Minibinder variants against inosine/xanthosine triphosphatase

The target was inosine/xanthosine triphosphatase, with this sequence: MIIIGVGTKNPAKIEAVNQLIQNQSMDAIIRSFDVPSGISAMPMSDSETRQGAINRAKAVLQQDSEVTFGVGMEGGVSDIDGDMYLCNWAAAADRHGQLISAGGARILLPEVLAEGIRAGHELGDLADEYAQQKNVRTHGGTIGILTEGRITRTEMFLHILKLIEGMYAHRKTENS

The starting design was a minibinder of 69 residues: MSKFKKIVVVIDLEKESMSVEAYDKDGEYDPEFSIDMSHSDDDDPVSLEEQQEYLNHYLKRLESLNKLQ

Structure prediction before any mutation:
Amino acid sequence: MIIIGVGTKNPAKIEAVNQLIQNQSMDAIIRSFDVPSGISAMPMSDSETRQGAINRAKAVLQQDSEVTFGVGMEGGVSDIDGDMYLCNWAAAADRHGQLISAGGARILLPEVLAEGIRAGHELGDLADEYAQQKNVRTHGGTIGILTEGRITRTEMFLHILKLIEGMYAHRKTENS
Amino acid sequence: MSKFKKIVVVIDLEKESMSVEAYDKDGEYDPEFSIDMSHSDDDDPVSLEEQQEYLNHYLKRLESLNKLQ
């Protein structure tokens, strides 16, 4: 049995790890930790968002010696040629010095949201106003709003976690 | 033996939040196992529907932990 340490108390992110464990039939339990990301509360690039995920994964390993893998997840935005995209990153770290990170899907933000973020407003407030004005149900965060519920934030992070788990499994076959 | 004496679920419909307050076998508040299902550290709000799903899964995890003691 392994102990997966998750560097957040955010239940959507914790649920993504829970679904990974169930989907892969892992003999694992979850411990969650309130750890700092070491970056802005609203990351404005892929690089910053990825660093936040890495920081959280490493911090978990430092806080609890029983944790087998530290996992960090971070959401943010990134600019691609003047268009703003929702971006998400996860990272996993083990006690043997291995670190794997992966990014999720990029979703173009409507320009009204992008303008609000550039003006310094928080994405959550902007997304709530946007959903209200468009008479859209708020499901699964910004990604759920913009996809009409086809993808939830938990599903988005689960996909990234599957990438990371698969990459760890692949490295183990290369080292045996 | 029971790991928890009491688990309290709080649903605040006005604030649109659900939370779990865990109390250990001595009746003391246990912050390690207490959680706010509306919590978001990336500015995305968590709907009541999402919170209900997370709550259901979390309570099953707590029940499993309590049986192992």

Every structure and every effect on binding described here was computed rather than measured.

The first candidate put alanine in place of Asp41 in the starting design, our initial reference. This binder loop residue had hydrogen-bonded to the target's Thr8 and Asn10 and formed salt bridges with its Lys13 and Arg56. The substitution was predicted to reduce affinity. The binder could no longer be placed reliably, plausibly because a methyl group can replace none of those polar interactions.

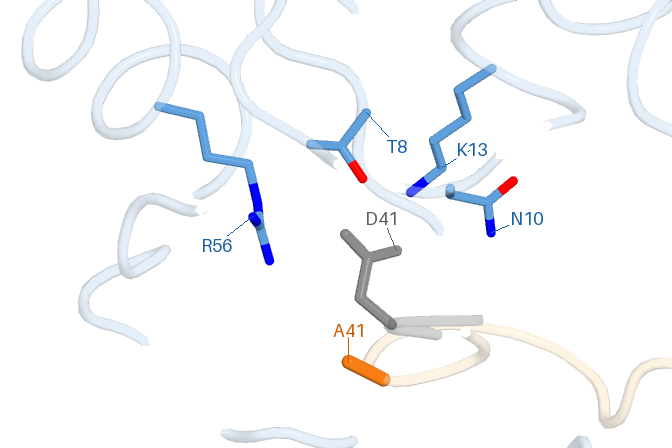
Alanine in place of Asp41, with the old side chain in gray, the new one in orange, and target residues Thr8, Asn10, Lys13 and Arg56 in blue. Each close-up shows one of several predicted models, with close polar atoms joined by dashes; the text goes by what most predictions agree on, which may be fewer bonds.

Next came phenylalanine in place of Asp36, a loop residue that only grazed the target's Pro11. The predicted binding outlook was strongly negative. No dependable bound arrangement emerged, and the aspartate's faint contact did not explain so large a loss.

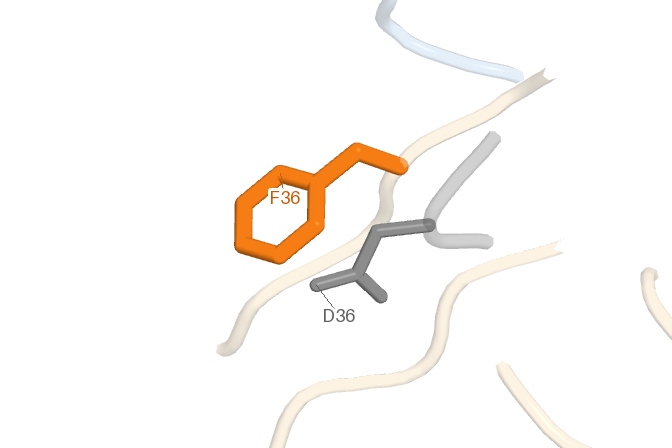
Phenylalanine in place of Asp36, with no target residue near enough to be drawn.

Another candidate had glutamine in place of Asp41, the partner of the target's Thr8, Asn10, Lys13 and Arg56. Introducing it decreased the computed affinity and left the binder's placement uncertain. Glutamine can form hydrogen bonds, so the missing charge or the extra length may have been the trouble.

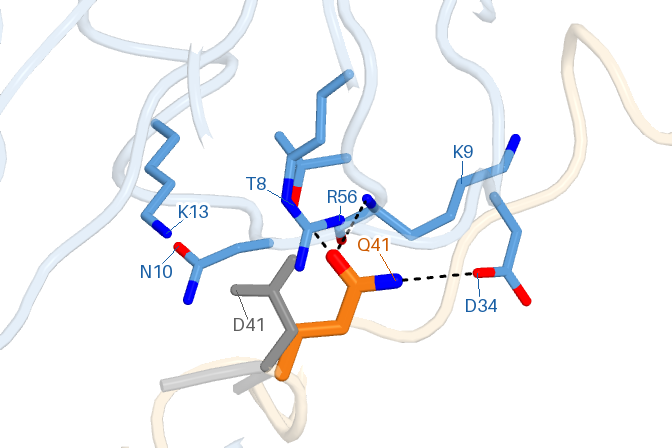
Glutamine in place of Asp41, with target residues including Thr8, Asn10, Lys13 and Arg56.

Further along the loop, leucine went in place of Ser47, which had brushed the target's Thr138. Modelled binding came out essentially unaltered. The leucine did rest against Thr138, but that contact apparently added little, and the serine stayed.

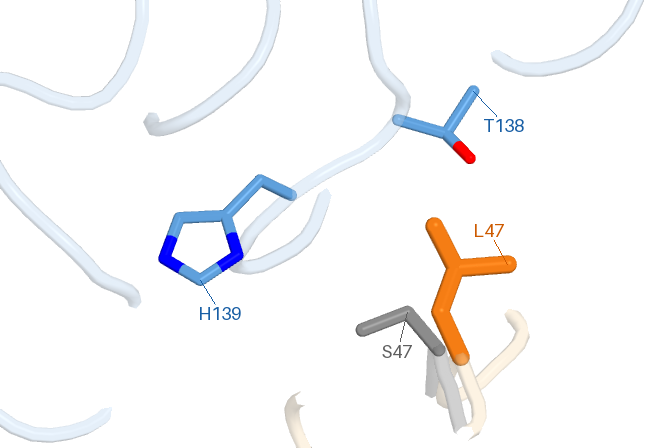
Leucine in place of Ser47, beside target residues Thr138 and His139.

In the binder's helix, lysine was tried in place of Tyr54. The tyrosine had lain against the target's Pro11, Ala12 and Glu15 and hydrogen-bonded to its Thr154. The prediction for binding was strongly unfavorable, and the complex had no trustworthy geometry. A lysine near Glu15 might sound attractive, but a flexible, charged chain was probably a poor substitute for a broad ring covering proline and alanine.

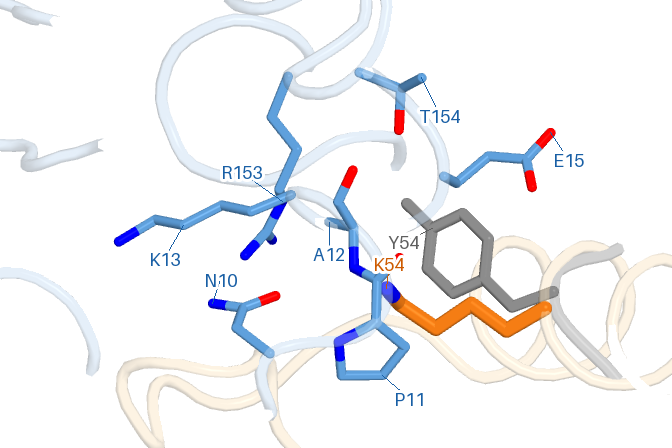
Lysine in place of Tyr54, laid onto the earlier design's pose, with target residues including Pro11, Ala12, Glu15 and Thr154.

Then came aspartate in place of Pro45, a loop residue that touched the target's Gly124 and hydrogen-bonded through its backbone to the target's Arg153. The substitution was about neutral for predicted affinity. The aspartate sat against the target's Asp128, a like charge, while the binder's Asp44 lost its hold on the target's Gly141 and Thr142. The contacts did not show why this was tolerated, and the mutation was not kept.

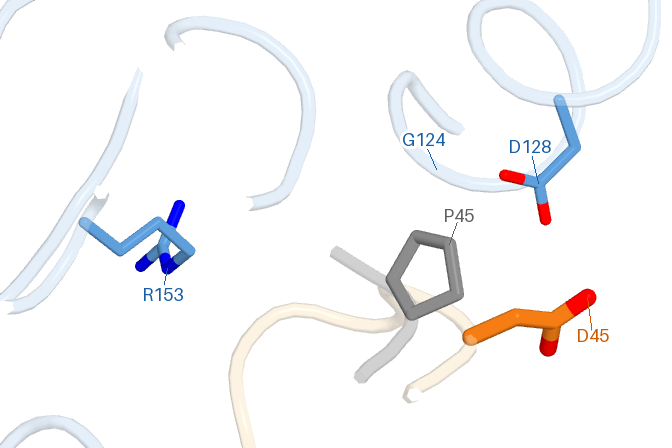
Aspartate in place of Pro45, with target residues Gly124, Asp128 and Arg153.

The following candidate put serine in place of Asp41, again at the site formed by the target's Thr8, Asn10, Lys13 and Arg56. The computed outlook for binding was negative, with no clear placement of the binder. A small hydroxyl group had fared much like alanine and glutamine, which suggested that the site depended on aspartate's negative charge.

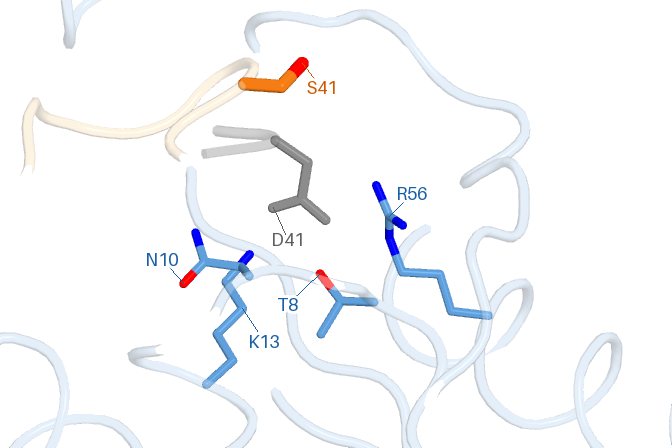
Serine in place of Asp41, with target residues Thr8, Asn10, Lys13 and Arg56.

Two mutations then came together, arginine in place of Pro45 and leucine in place of Glu50. The proline had contacted the target's Gly124 and Arg153. The glutamate, in the binder's helix, had leaned on the target's His139 and Gly140, hydrogen-bonded to that glycine's backbone and formed a salt bridge with Arg153. Introducing the pair left predicted affinity about the same. The arginine touched the target's Gly124 and Asp128 and paired with its Asp125, the leucine kept only the packing against Gly140, and the binder's Asp43 reached the target's Leu123. Gains and losses may have cancelled, and the reference stood.

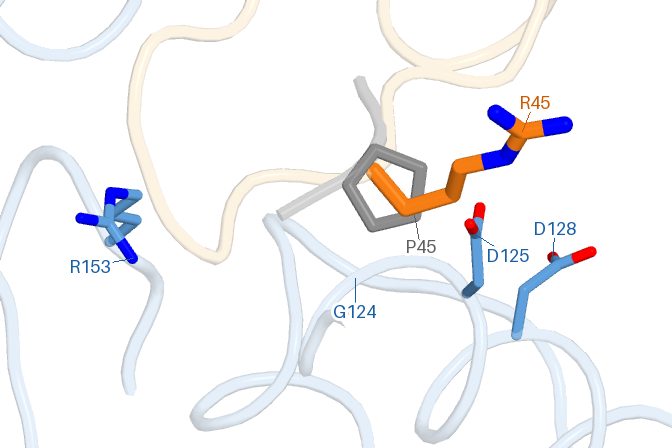
Arginine in place of Pro45, with target residues Gly124, Asp125, Asp128 and Arg153.

Another pair placed asparagine in place of Asp44 and arginine in place of Glu50. The loop aspartate had engaged the target's Gly141, Thr142 and Arg153, and the glutamate its His139, Gly140 and Arg153. Modelled binding was severely impaired, and no reliable complex resulted. Removing two negative charges and adding a positive one near Arg153 could have caused repulsion, though neither mutation could be blamed alone.

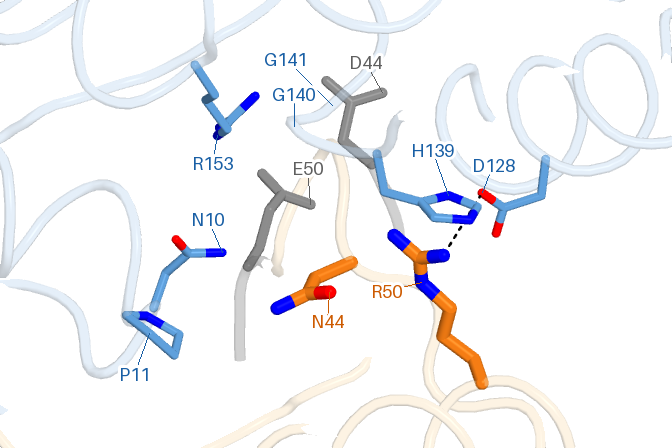
Asparagine in place of Asp44 and arginine in place of Glu50, with target residues including His139, Gly140, Gly141 and Arg153.

Elsewhere, aspartate went in place of Glu32, a loop residue whose backbone hydrogen-bonded to the target's Lys9. The predicted effect on binding was neutral. The same bond persisted, as one might expect when the side chain takes no part in it. The starting design remained the reference.

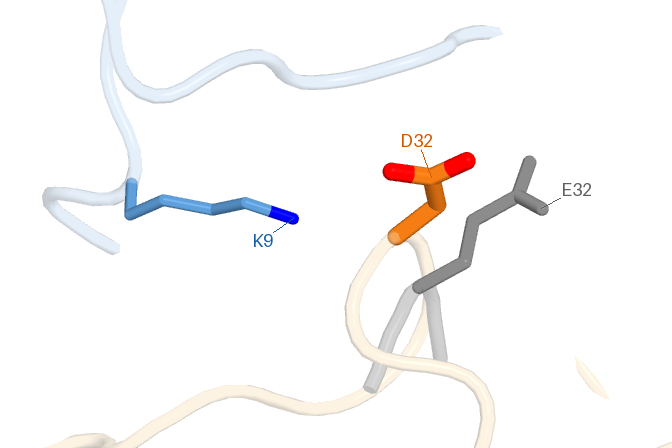
Aspartate in place of Glu32, beside target residue Lys9.

The next candidate carried tyrosine in place of both Glu53 and Arg61, in the binder's helix. The glutamate had made no consistent contact, while the arginine had formed a salt bridge with the target's Glu15 and touched its Asn18. The double substitution enhanced predicted affinity, and this candidate became the reference.

The new Tyr53 hydrogen-bonded to the target's Gln19, and Tyr61 lay against the target's Asn18 and Ile30, bonding to the Ile30 backbone. The binder's Glu32 traded its bond to the target's Lys9 for a backbone pairing with Ser32 on a target strand, and the binder's Ile35 met the target's Ile14. Some loop contacts with the target's Gly124 and Arg153 were lost. A better fit along the target's helix and strand may have outweighed those losses, but the credit could not be divided between the tyrosines.

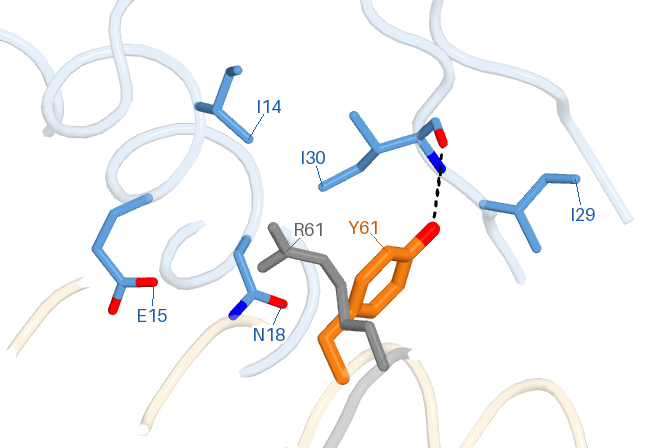
Tyrosine in place of Arg61, with target residues Ile14, Glu15, Asn18, Ile29 and Ile30.

On that background, glutamate was tried in place of Asp44, which now touched the target's Gly141, hydrogen-bonded to its Thr142 and formed a salt bridge with its Arg153. The predicted binding outlook was positive, and the mutation was carried forward. Glutamate kept those interactions, adding packing against Arg153 and a bond to the Thr142 backbone, although the binder's Glu50 lost its own bridge to Arg153. The binder's Asp42 also moved clear of the target's like-charged Glu74, so the benefit may have come partly from how the whole loop settled.

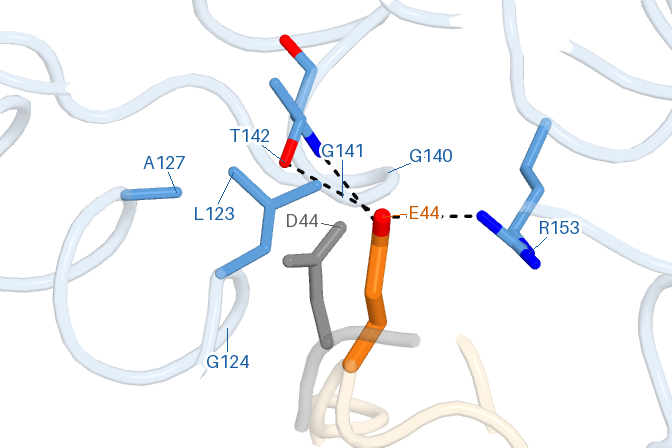
Glutamate in place of Asp44, with target residues including Gly141, Thr142 and Arg153.

Then came glutamine in place of Glu32. By now this glutamate lay against the target's Arg31 and Phe33, formed a salt bridge with that arginine, bonded through its backbone to the target's Ser32 and sat near the target's negatively charged Asp64. Introducing glutamine left computed affinity roughly unchanged, and it was not kept. It preserved the packing and backbone bonds and hydrogen-bonded to Asp64. That gain may have been offset by losing the bridge to Arg31 and another between the binder's Asp42 and the target's Lys13.

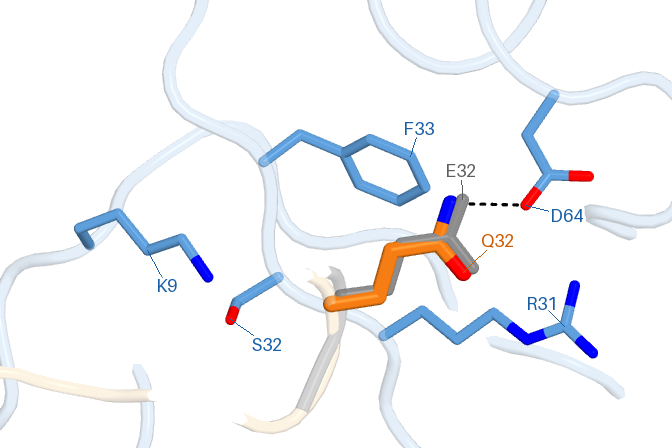
Glutamine in place of Glu32, with target residues Lys9, Arg31, Ser32, Phe33 and Asp64.

Alanine was also tried in place of Glu32, amid the same target neighbors, Arg31, Ser32, Phe33 and Asp64. Modelled binding improved, making this the reference. Alanine retained the packing and backbone bonds, with neither the salt bridge nor the repulsion from Asp64. Since glutamine had also removed the charge, small size probably mattered too, perhaps by letting the backbone sit more easily against the target strand.

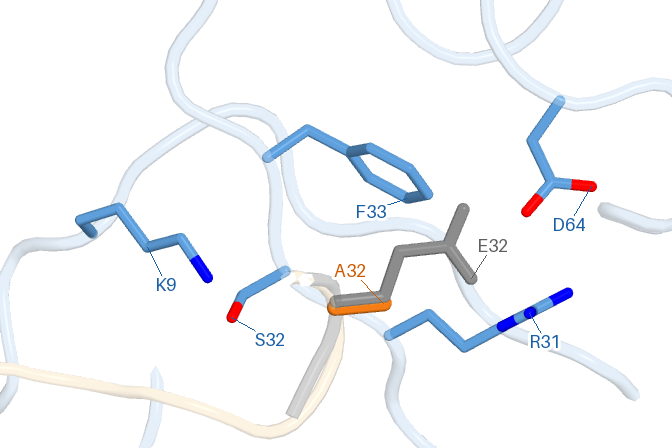
Alanine in place of Glu32, with target residues Lys9, Arg31, Ser32, Phe33 and Asp64.

Another candidate put tyrosine in place of Asp41, which still bonded to the target's Thr8 and Asn10 and paired with its Lys13 and Arg56. The predicted effect on binding was strongly unfavorable. The ring lay against the target's Lys9 and Asp34 and made none of the aspartate's polar contacts. Its bulk probably compounded the loss of charge, and the aspartate stayed.

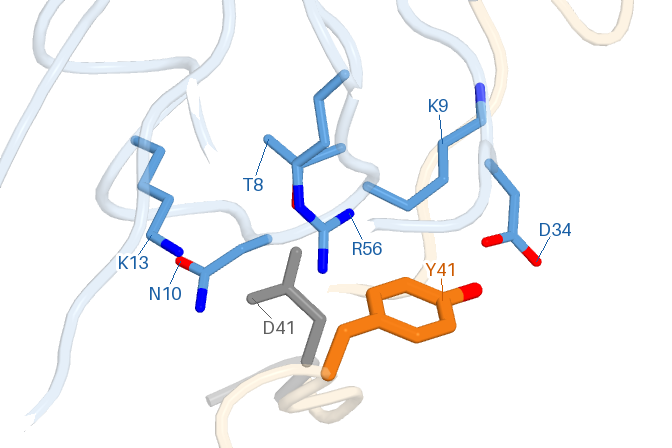
Tyrosine in place of Asp41, with target residues Thr8, Lys9, Asn10, Lys13, Asp34 and Arg56.

Glycine then went in place of Glu44, which rested on the target's Gly141, Thr142 and Arg153, hydrogen-bonding to the threonine and forming a salt bridge with the arginine. The substitution enhanced predicted affinity and was kept. Glycine itself only skimmed the target's Gly124 and Arg153, but in the resulting complex the binder's Asp43 held the site at Gly141, Thr142 and Arg153. The binder also gained packing from Met37 onto the target's Pro11, and from His39 and Asp41 onto the target's Asn10. Glutamate's reach and glycine's flexibility may have been two ways of easing an acidic group into the same site.

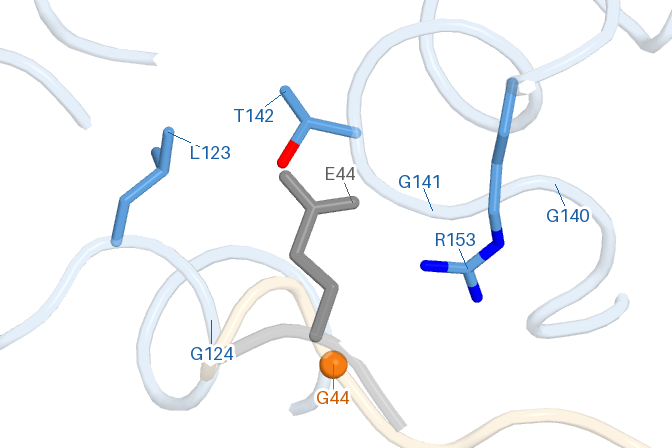
Glycine in place of Glu44, with target residues including Gly124, Gly141, Thr142 and Arg153.

That candidate was the best overall, with predicted binding far better than the starting design's. It carried alanine in place of Glu32, glycine in place of Asp44, and tyrosine in place of Glu53 and Arg61.

Its sequence was: MSKFKKIVVVIDLEKESMSVEAYDKDGEYDPAFSIDMSHSDDDGPVSLEEQQYYLNHYLKYLESLNKLQ

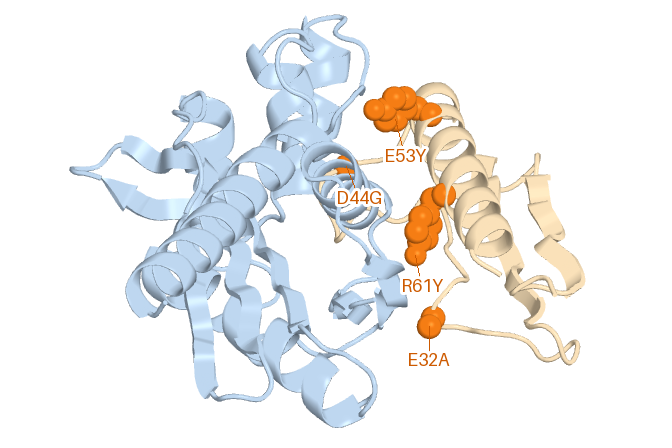
The whole final complex, with the target in pale blue, the binder in pale orange, and the side chains that differ from the start as orange spheres.

So what did this target want from a binder? The predictions favored aspartate at binder position 41, facing the target's Asn10 and Lys13, and another loop acid at the target's Thr142 and Arg153, best supplied by Asp43 with a flexible glycine at 44. Along the binder's helix, they favored Tyr54 over the target's Pro11 and Ala12, and tyrosines at 53 and 61, tested only as a pair. At binder position 32, they favored a small, uncharged side chain, with the backbone bonding to the target's strand.

The mutations tried at binder positions 45 and 47 brought no clear predicted gain. The predictions argued against uncharged replacements for the binder's Asp41, especially a bulky one, and against lysine at 54, phenylalanine at 36, and the combination of asparagine at 44 with arginine at 50 near the target's Arg153.